Mutating a minibinder against a Micrococcaceae tail terminator

The target was the tail terminator from Micrococcaceae.

Target sequence: MAEIILFQDPTQRAMAYLGNWVPFYAGPFLDVPADWAWDQLLVTVVDTGGRGERDVVLDDVRLTVEVSHPNAPRASEVARRLHGLVRAWPEHESGVIFLRTLQRPTFTPDDATRTPAYTFTVELSFRATAAEITAI

Starting binder: SPEEKEAGRRMIIMVARRALAHFKQVTGGKDREGIAELEAVLQRIEETQDVEEAQRLLFELIAMVRELLAR

All structures and changes in binding described here were predicted, not measured.

Mutant 1. The binder received Met11→Phe/Val15→Ile/Glu52→Asp/Phe59→Met. Met11 had occupied a target pocket formed by Trp36, Leu42, Ser68, His69, Pro70 and Thr115. Val15 had grazed target Trp36 and Leu42, Glu52 had grazed target Trp38, and Phe59 had covered target Val32, Ala34 and Trp36. The prediction was better binding. Phe11 added target Trp38, and Ile15 settled against target Phe29, Trp36 and Leu42, while Met59 kept only Trp36. Fuller hydrophobic packing probably helped, although no single mutation could be credited. This mutant became the parent.

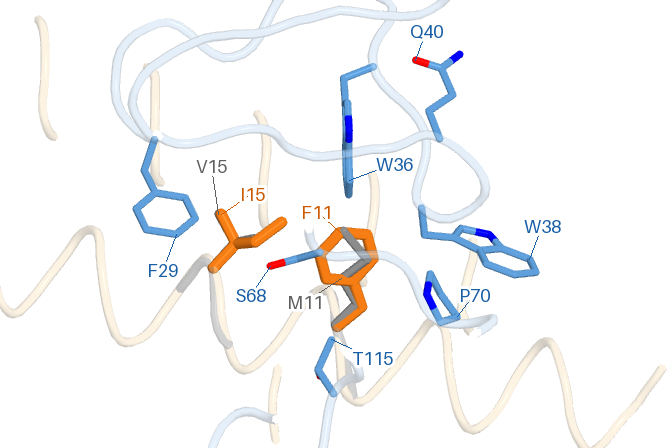
Met11→Phe/Val15→Ile near target Phe29, Trp36 and Trp38, with old side chains gray, new ones orange and target residues blue. Here and below, any dashes link polar atoms that lie close in one sampled model; the text follows the consensus of the predictions, so the two can differ.

Mutant 2. Glu4→Ser/Phe11→Trp/Asp52→Val changed the pocket residue and two acidic neighbours of target Trp38. Predicted binding was much lower, and the parent stayed. No reliable complex emerged; tryptophan may have been too bulky for the pocket.

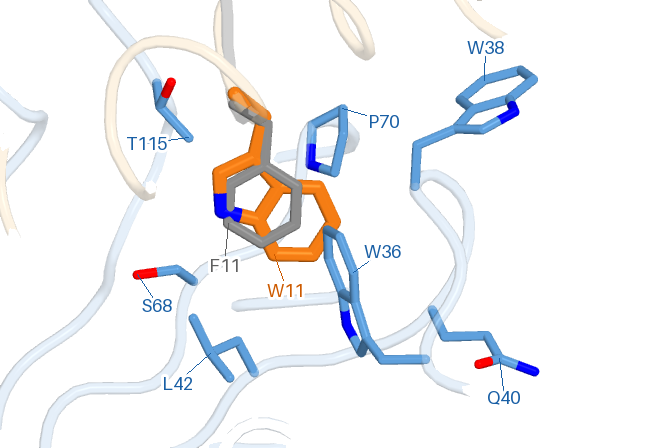
Phe11→Trp amid target Trp36, Trp38, Leu42 and Pro70.

Mutant 3. Phe11→Leu/Gly29→Asn/Ile62→Leu/Arg71→Gln altered the pocket residue, two loop residues without lasting target contacts, and Ile62, which lay against target Val32. So changed, the binder was expected to bind worse. Leu11 reached only target Trp36, Pro70 and Thr115, whereas Leu62 kept its partner. The smaller side chain at 11 probably underfilled the pocket.

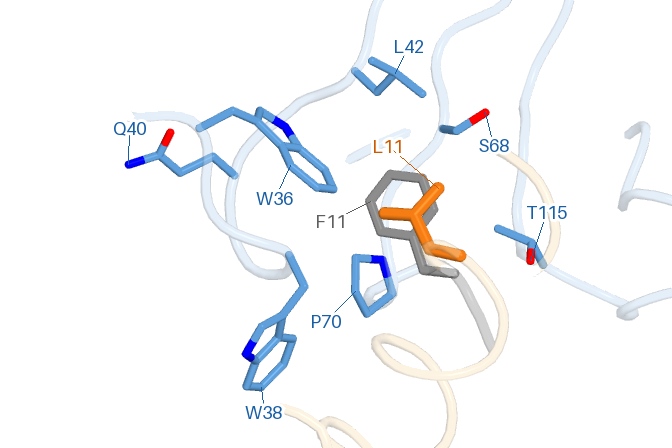
Phe11→Leu amid target Trp36, Pro70 and Thr115.

Mutant 4. Ala7→Leu/Phe11→Asp/Ile13→Arg/Arg66→Met replaced the pocket residue along with Ala7 near target Pro70, Ile13 on target Thr113, and Arg66, which hydrogen-bonded to the target backbone at Leu30 and Val32. The computed verdict was far worse. The binder could not be placed with confidence, but burying aspartate among hydrophobic groups was a plausible cost.

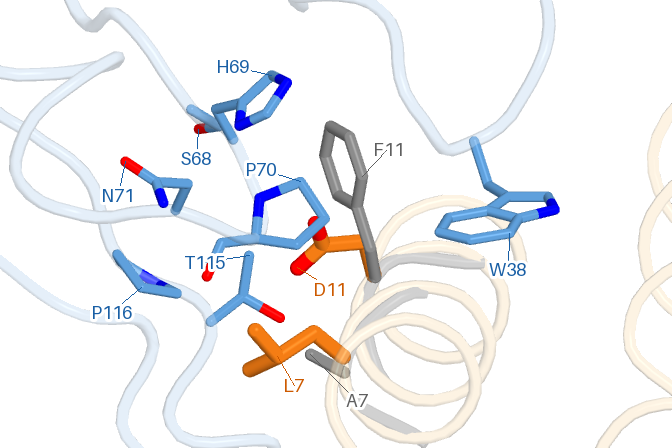
Ala7→Leu/Phe11→Asp, overlaid on the parent's pose, near target Trp38, Pro70 and Thr115.

Mutant 5. Glu4→Met/Lys5→Ser/Phe11→Gln/Arg18→Phe changed two residues resting on target Trp38, the pocket residue, and Arg18, which touched target Phe29 and formed salt bridges with target Glu66 and Asp110. Modelled binding fell steeply. The arrangement was uncertain; a polar pocket residue and the missing positive charge may both have contributed.

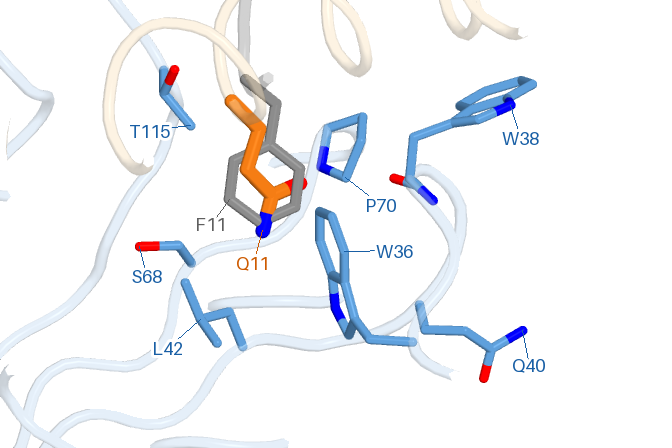
Phe11→Gln amid target Trp36, Leu42 and Pro70.

Mutant 6. Phe11→Leu/Arg18→Tyr/Arg66→Val exchanged the pocket ring, the salt-bridging arginine and the arginine bonded to the target backbone. This binder was predicted to bind far more weakly. No dependable structure resulted. The decline exceeded that of mutant 3, which also carried Leu11, suggesting that at least one arginine mattered.

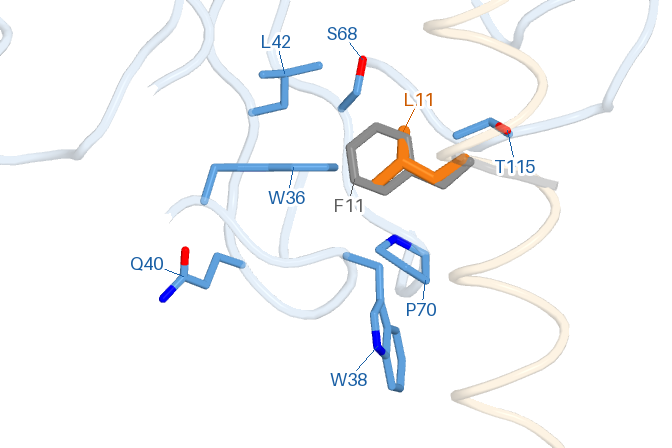
Phe11→Leu beside target Trp36, Trp38 and Leu42.

Mutant 7. In Lys5→Glu/Ile12→Lys/Arg17→Glu/Gln55→Arg, the first two residues had leaned on target Trp38, and Arg17 had brushed target Ala112 and Thr113. Gln55 had touched target Ala37 and hydrogen-bonded to the backbone of target Trp36 and Trp38. The prediction was much worse binding. Arg55 lay against target Trp38 without those bonds, Glu5 lost contact, and Glu17 sat near target Asp110. Lost hydrogen bonds and repulsion between the acids were likely causes.

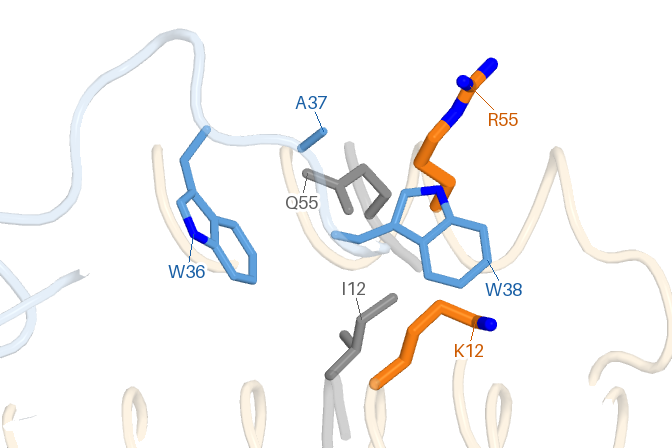
Ile12→Lys/Gln55→Arg beside target Trp36, Ala37 and Trp38.

Mutant 8. Phe11→Leu/Gln43→Arg/Gln55→Glu/Ile62→Leu involved the pocket residue, a position off the interface, the backbone-binding glutamine and the partner of target Val32. Computed binding was much lower. Leu11 again reached less of the pocket, and Glu55 lost the bond to target Trp36, perhaps because a carboxylate cannot donate hydrogen bonds. New bonds from the binder backbone to target Thr115 apparently did not compensate.

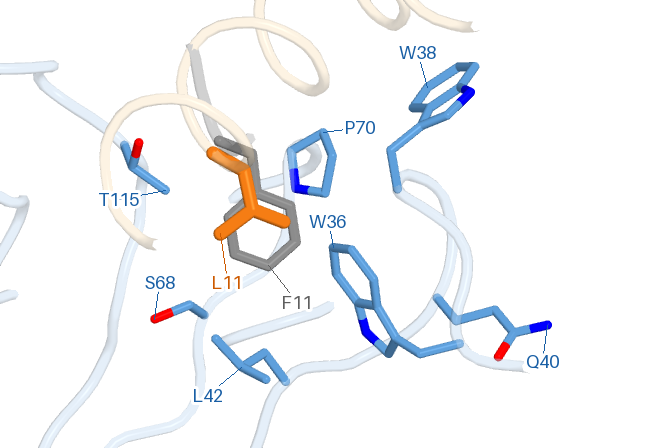
Phe11→Leu near target Trp36, Ser68 and Thr115.

Mutant 9. Gly8→Pro/Arg17→Gln/Gln55→Lys/Val65→Ile replaced Gly8, which skimmed target Trp38 and Pro70, the lightly engaged Arg17, the backbone-binding Gln55, and Val65 on target Leu30. With these mutations, the binder was expected to bind less well. Lys55 bonded to the backbone of target Trp36 but not Trp38. Binder Glu4 and Lys5 also left target Trp38, and Ile65 disengaged. A looser hold around that tryptophan may have contributed, although Pro8 now rested on it.

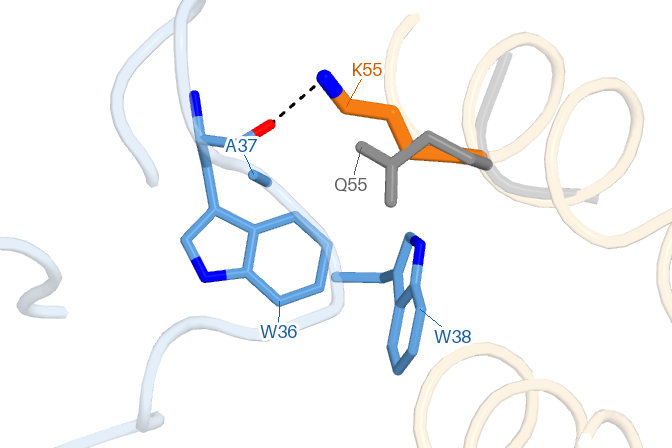
Gln55→Lys beside target Trp36, Ala37 and Trp38.

Mutant 10. Phe11→Lys/Gln25→Glu/Glu47→Ala/Ile62→Leu changed the pocket residue, two residues off the interface and the partner of target Val32. The modelled result was far worse. No trustworthy placement was found; lysine, like aspartate, presumably brought an unfavourable charge to the pocket.

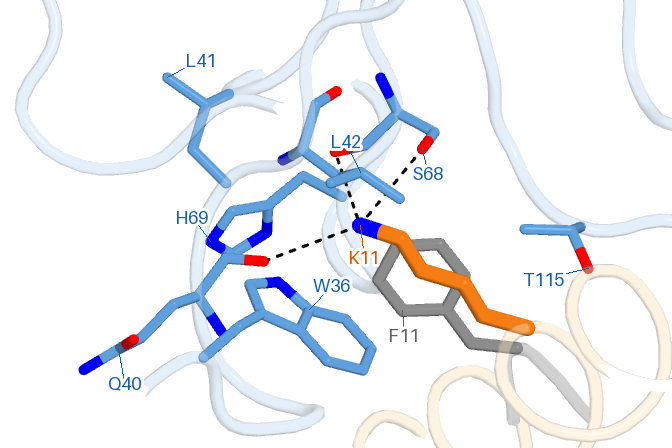
Phe11→Lys amid target Trp36, Leu42 and Ser68.

Mutant 11. Ile12→Val/Val51→Pro/Ile62→Leu altered two residues lying on target Trp38 and one on target Val32. Predicted binding was higher. Val12 moved to target Trp36, Pro51 and Leu62 kept their partners, and binder Asp52 gained a hydrogen bond to target Trp38, although binder Glu4 and Leu58 loosened their contacts. Proline near the start of the third helix may have positioned Asp52, but its effect was not isolated. This mutant became the parent.

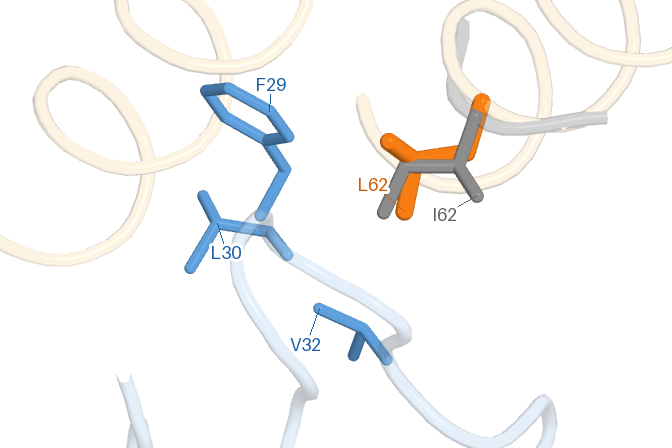
Ile62→Leu beside target Phe29, Leu30 and Val32.

Mutant 12. In Glu4→Val/Met14→Tyr/Pro51→Tyr/Leu58→Ile, Met14 had lain across target Asp110, Thr113 and Thr115, and Pro51 on target Trp38; the other two had only grazed the target's tryptophans. The resulting binder was expected to bind much worse. Tyr14 added a hydrogen bond to target Glu66, but binder Lys5, Ala7 and Val12 lost their packing, and binder Arg10 approached target Arg114. The larger rings may have shifted the binder out of its fit.

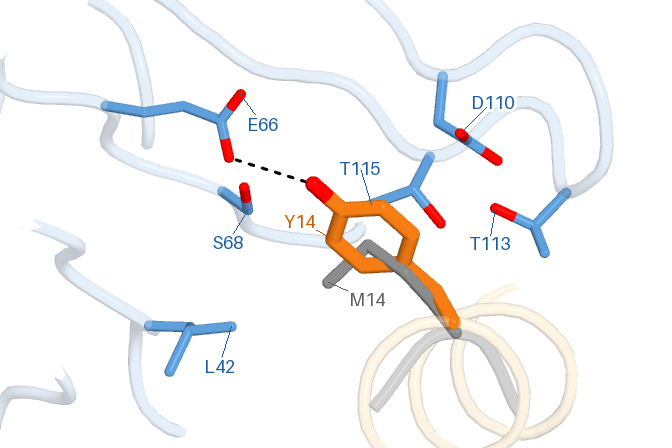
Met14→Tyr near target Glu66, Asp110, Thr113 and Thr115.

Mutant 13. Phe11→Leu/Glu37→Arg/Pro51→Val/Gln55→Glu changed the pocket residue, a position off the interface and two partners of target Trp38. The prediction was far weaker binding. As in mutant 8, Leu11 covered less of the pocket and Glu55 lacked the bond to target Trp36, which pointed to this shared pair as the likely cause.

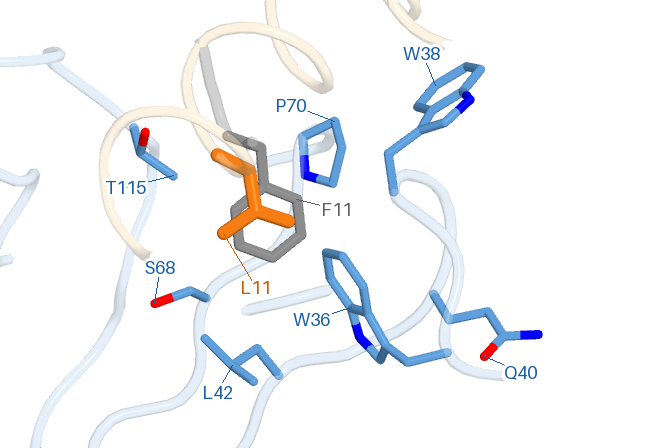
Phe11→Leu beside target Trp36, Trp38 and Pro70.

Mutant 14. Arg18→Glu/Leu58→Val/Leu62→Glu replaced the salt-bridging arginine, a light contact with target Trp36 and the partner of target Val32. Computed binding dropped sharply. The complex was poorly defined, but Glu18 would probably have faced two target acids, and Glu62 a nonpolar patch.

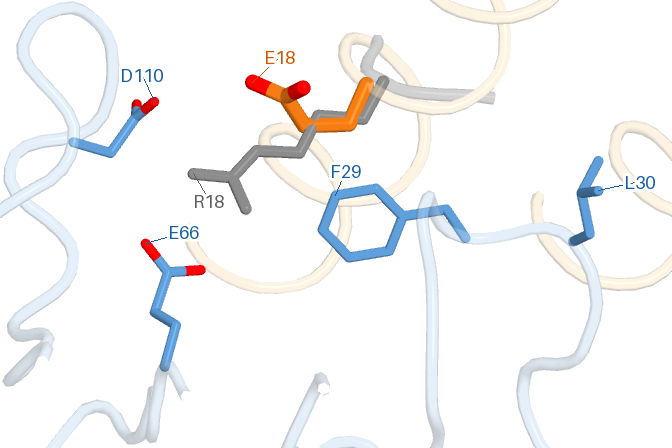
Arg18→Glu near target Phe29, Glu66 and Asp110.

Mutant 15. Arg10→Asn/Arg18→Ser/His22→Tyr changed a contact with target Thr113, the salt-bridging arginine and a faint contact with target Phe29. Given these mutations, the binder was predicted to bind far less well. Ser18 touched only target Phe29. A backbone bond from Asn10 to target Thr115 and packing of Tyr22 against target Leu30 seemingly could not replace the salt bridges.

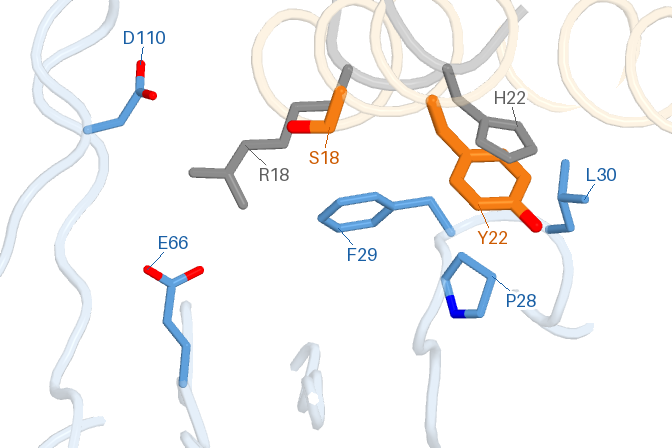
Arg18→Ser/His22→Tyr near target Phe29, Leu30, Glu66 and Asp110.

Mutant 16. Met14→Ala/Arg18→Thr/Pro51→Ile altered two partners of target Asp110 and one of target Trp38. Modelled binding was much lower. Ala14 fell short of target Thr115, Thr18 made no lasting contact, and binder Asp52 lost its hydrogen bond. Both the acidic patch and the tryptophan loop of the target were probably held less well.

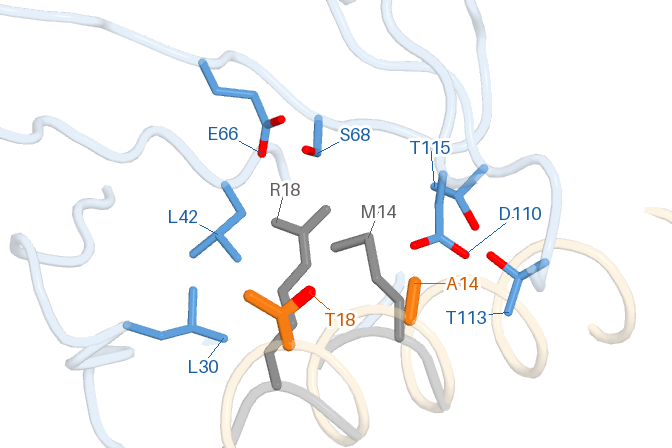
Met14→Ala/Arg18→Thr near target Glu66, Asp110 and Thr115.

Mutant 17. Arg10→His/Ile15→Met/Arg18→Asn replaced a partner of target Thr113, the isoleucine on target Trp36 and Leu42, and the salt-bridging arginine. The computed verdict was far worse. Met15 added target Val32, but His10 made only glancing contacts and Asn18 met only target Phe29. The missing salt bridges were again the likeliest reason.

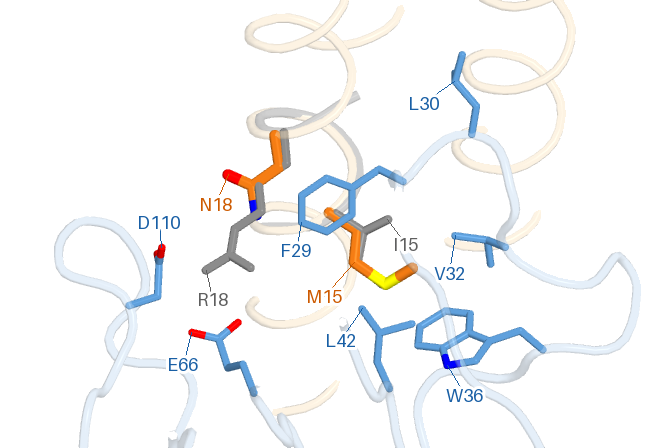
Ile15→Met/Arg18→Asn near target Val32, Trp36, Glu66 and Asp110.

The best design was mutant 11, which carried Met11→Phe/Ile12→Val/Val15→Ile/Val51→Pro/Glu52→Asp/Phe59→Met/Ile62→Leu. It was predicted to bind far better than the starting binder, through a confidently modelled interface.

Final binder: SPEEKEAGRRFVIMIARRALAHFKQVTGGKDREGIAELEAVLQRIEETQDPDEAQRLLMELLAMVRELLAR

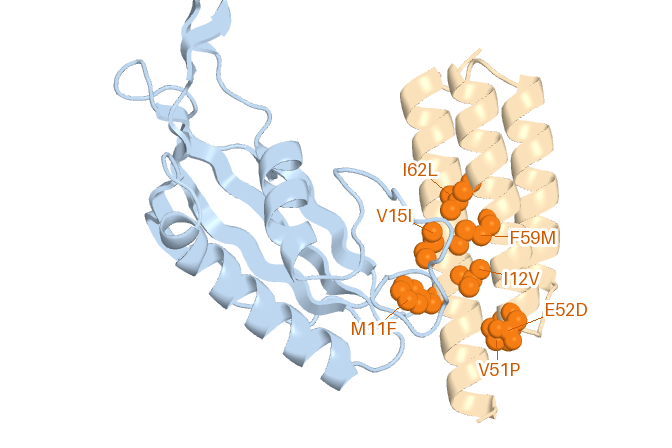
The final complex, with the target pale blue, the binder pale orange and side chains that differ from the start as orange spheres.

On the binder's first helix, the predictions favoured phenylalanine at 11 in the pocket around target Trp36, Leu42 and Pro70, supported by aliphatic residues at 12 and 15. They also favoured methionine at 14, against the target loop from Asp110 to Thr115, and arginine at 18, paired with target Glu66 and Asp110. On the third helix, they favoured Pro51 and Asp52 at target Trp38, Gln55 bonded to the neighbouring target backbone, and nonpolar residues at 59 and 62.

Because mutations always came in groups, these preferences remained inferences. Predicted binding fell in every mutant that replaced Phe11, Arg18 or Gln55, or that put tyrosine or alanine at 14. It also fell when acidic residues were introduced at 17 or 18, near the target's acidic patch. New contacts elsewhere never made up for an underfilled pocket or lost salt bridges in these models.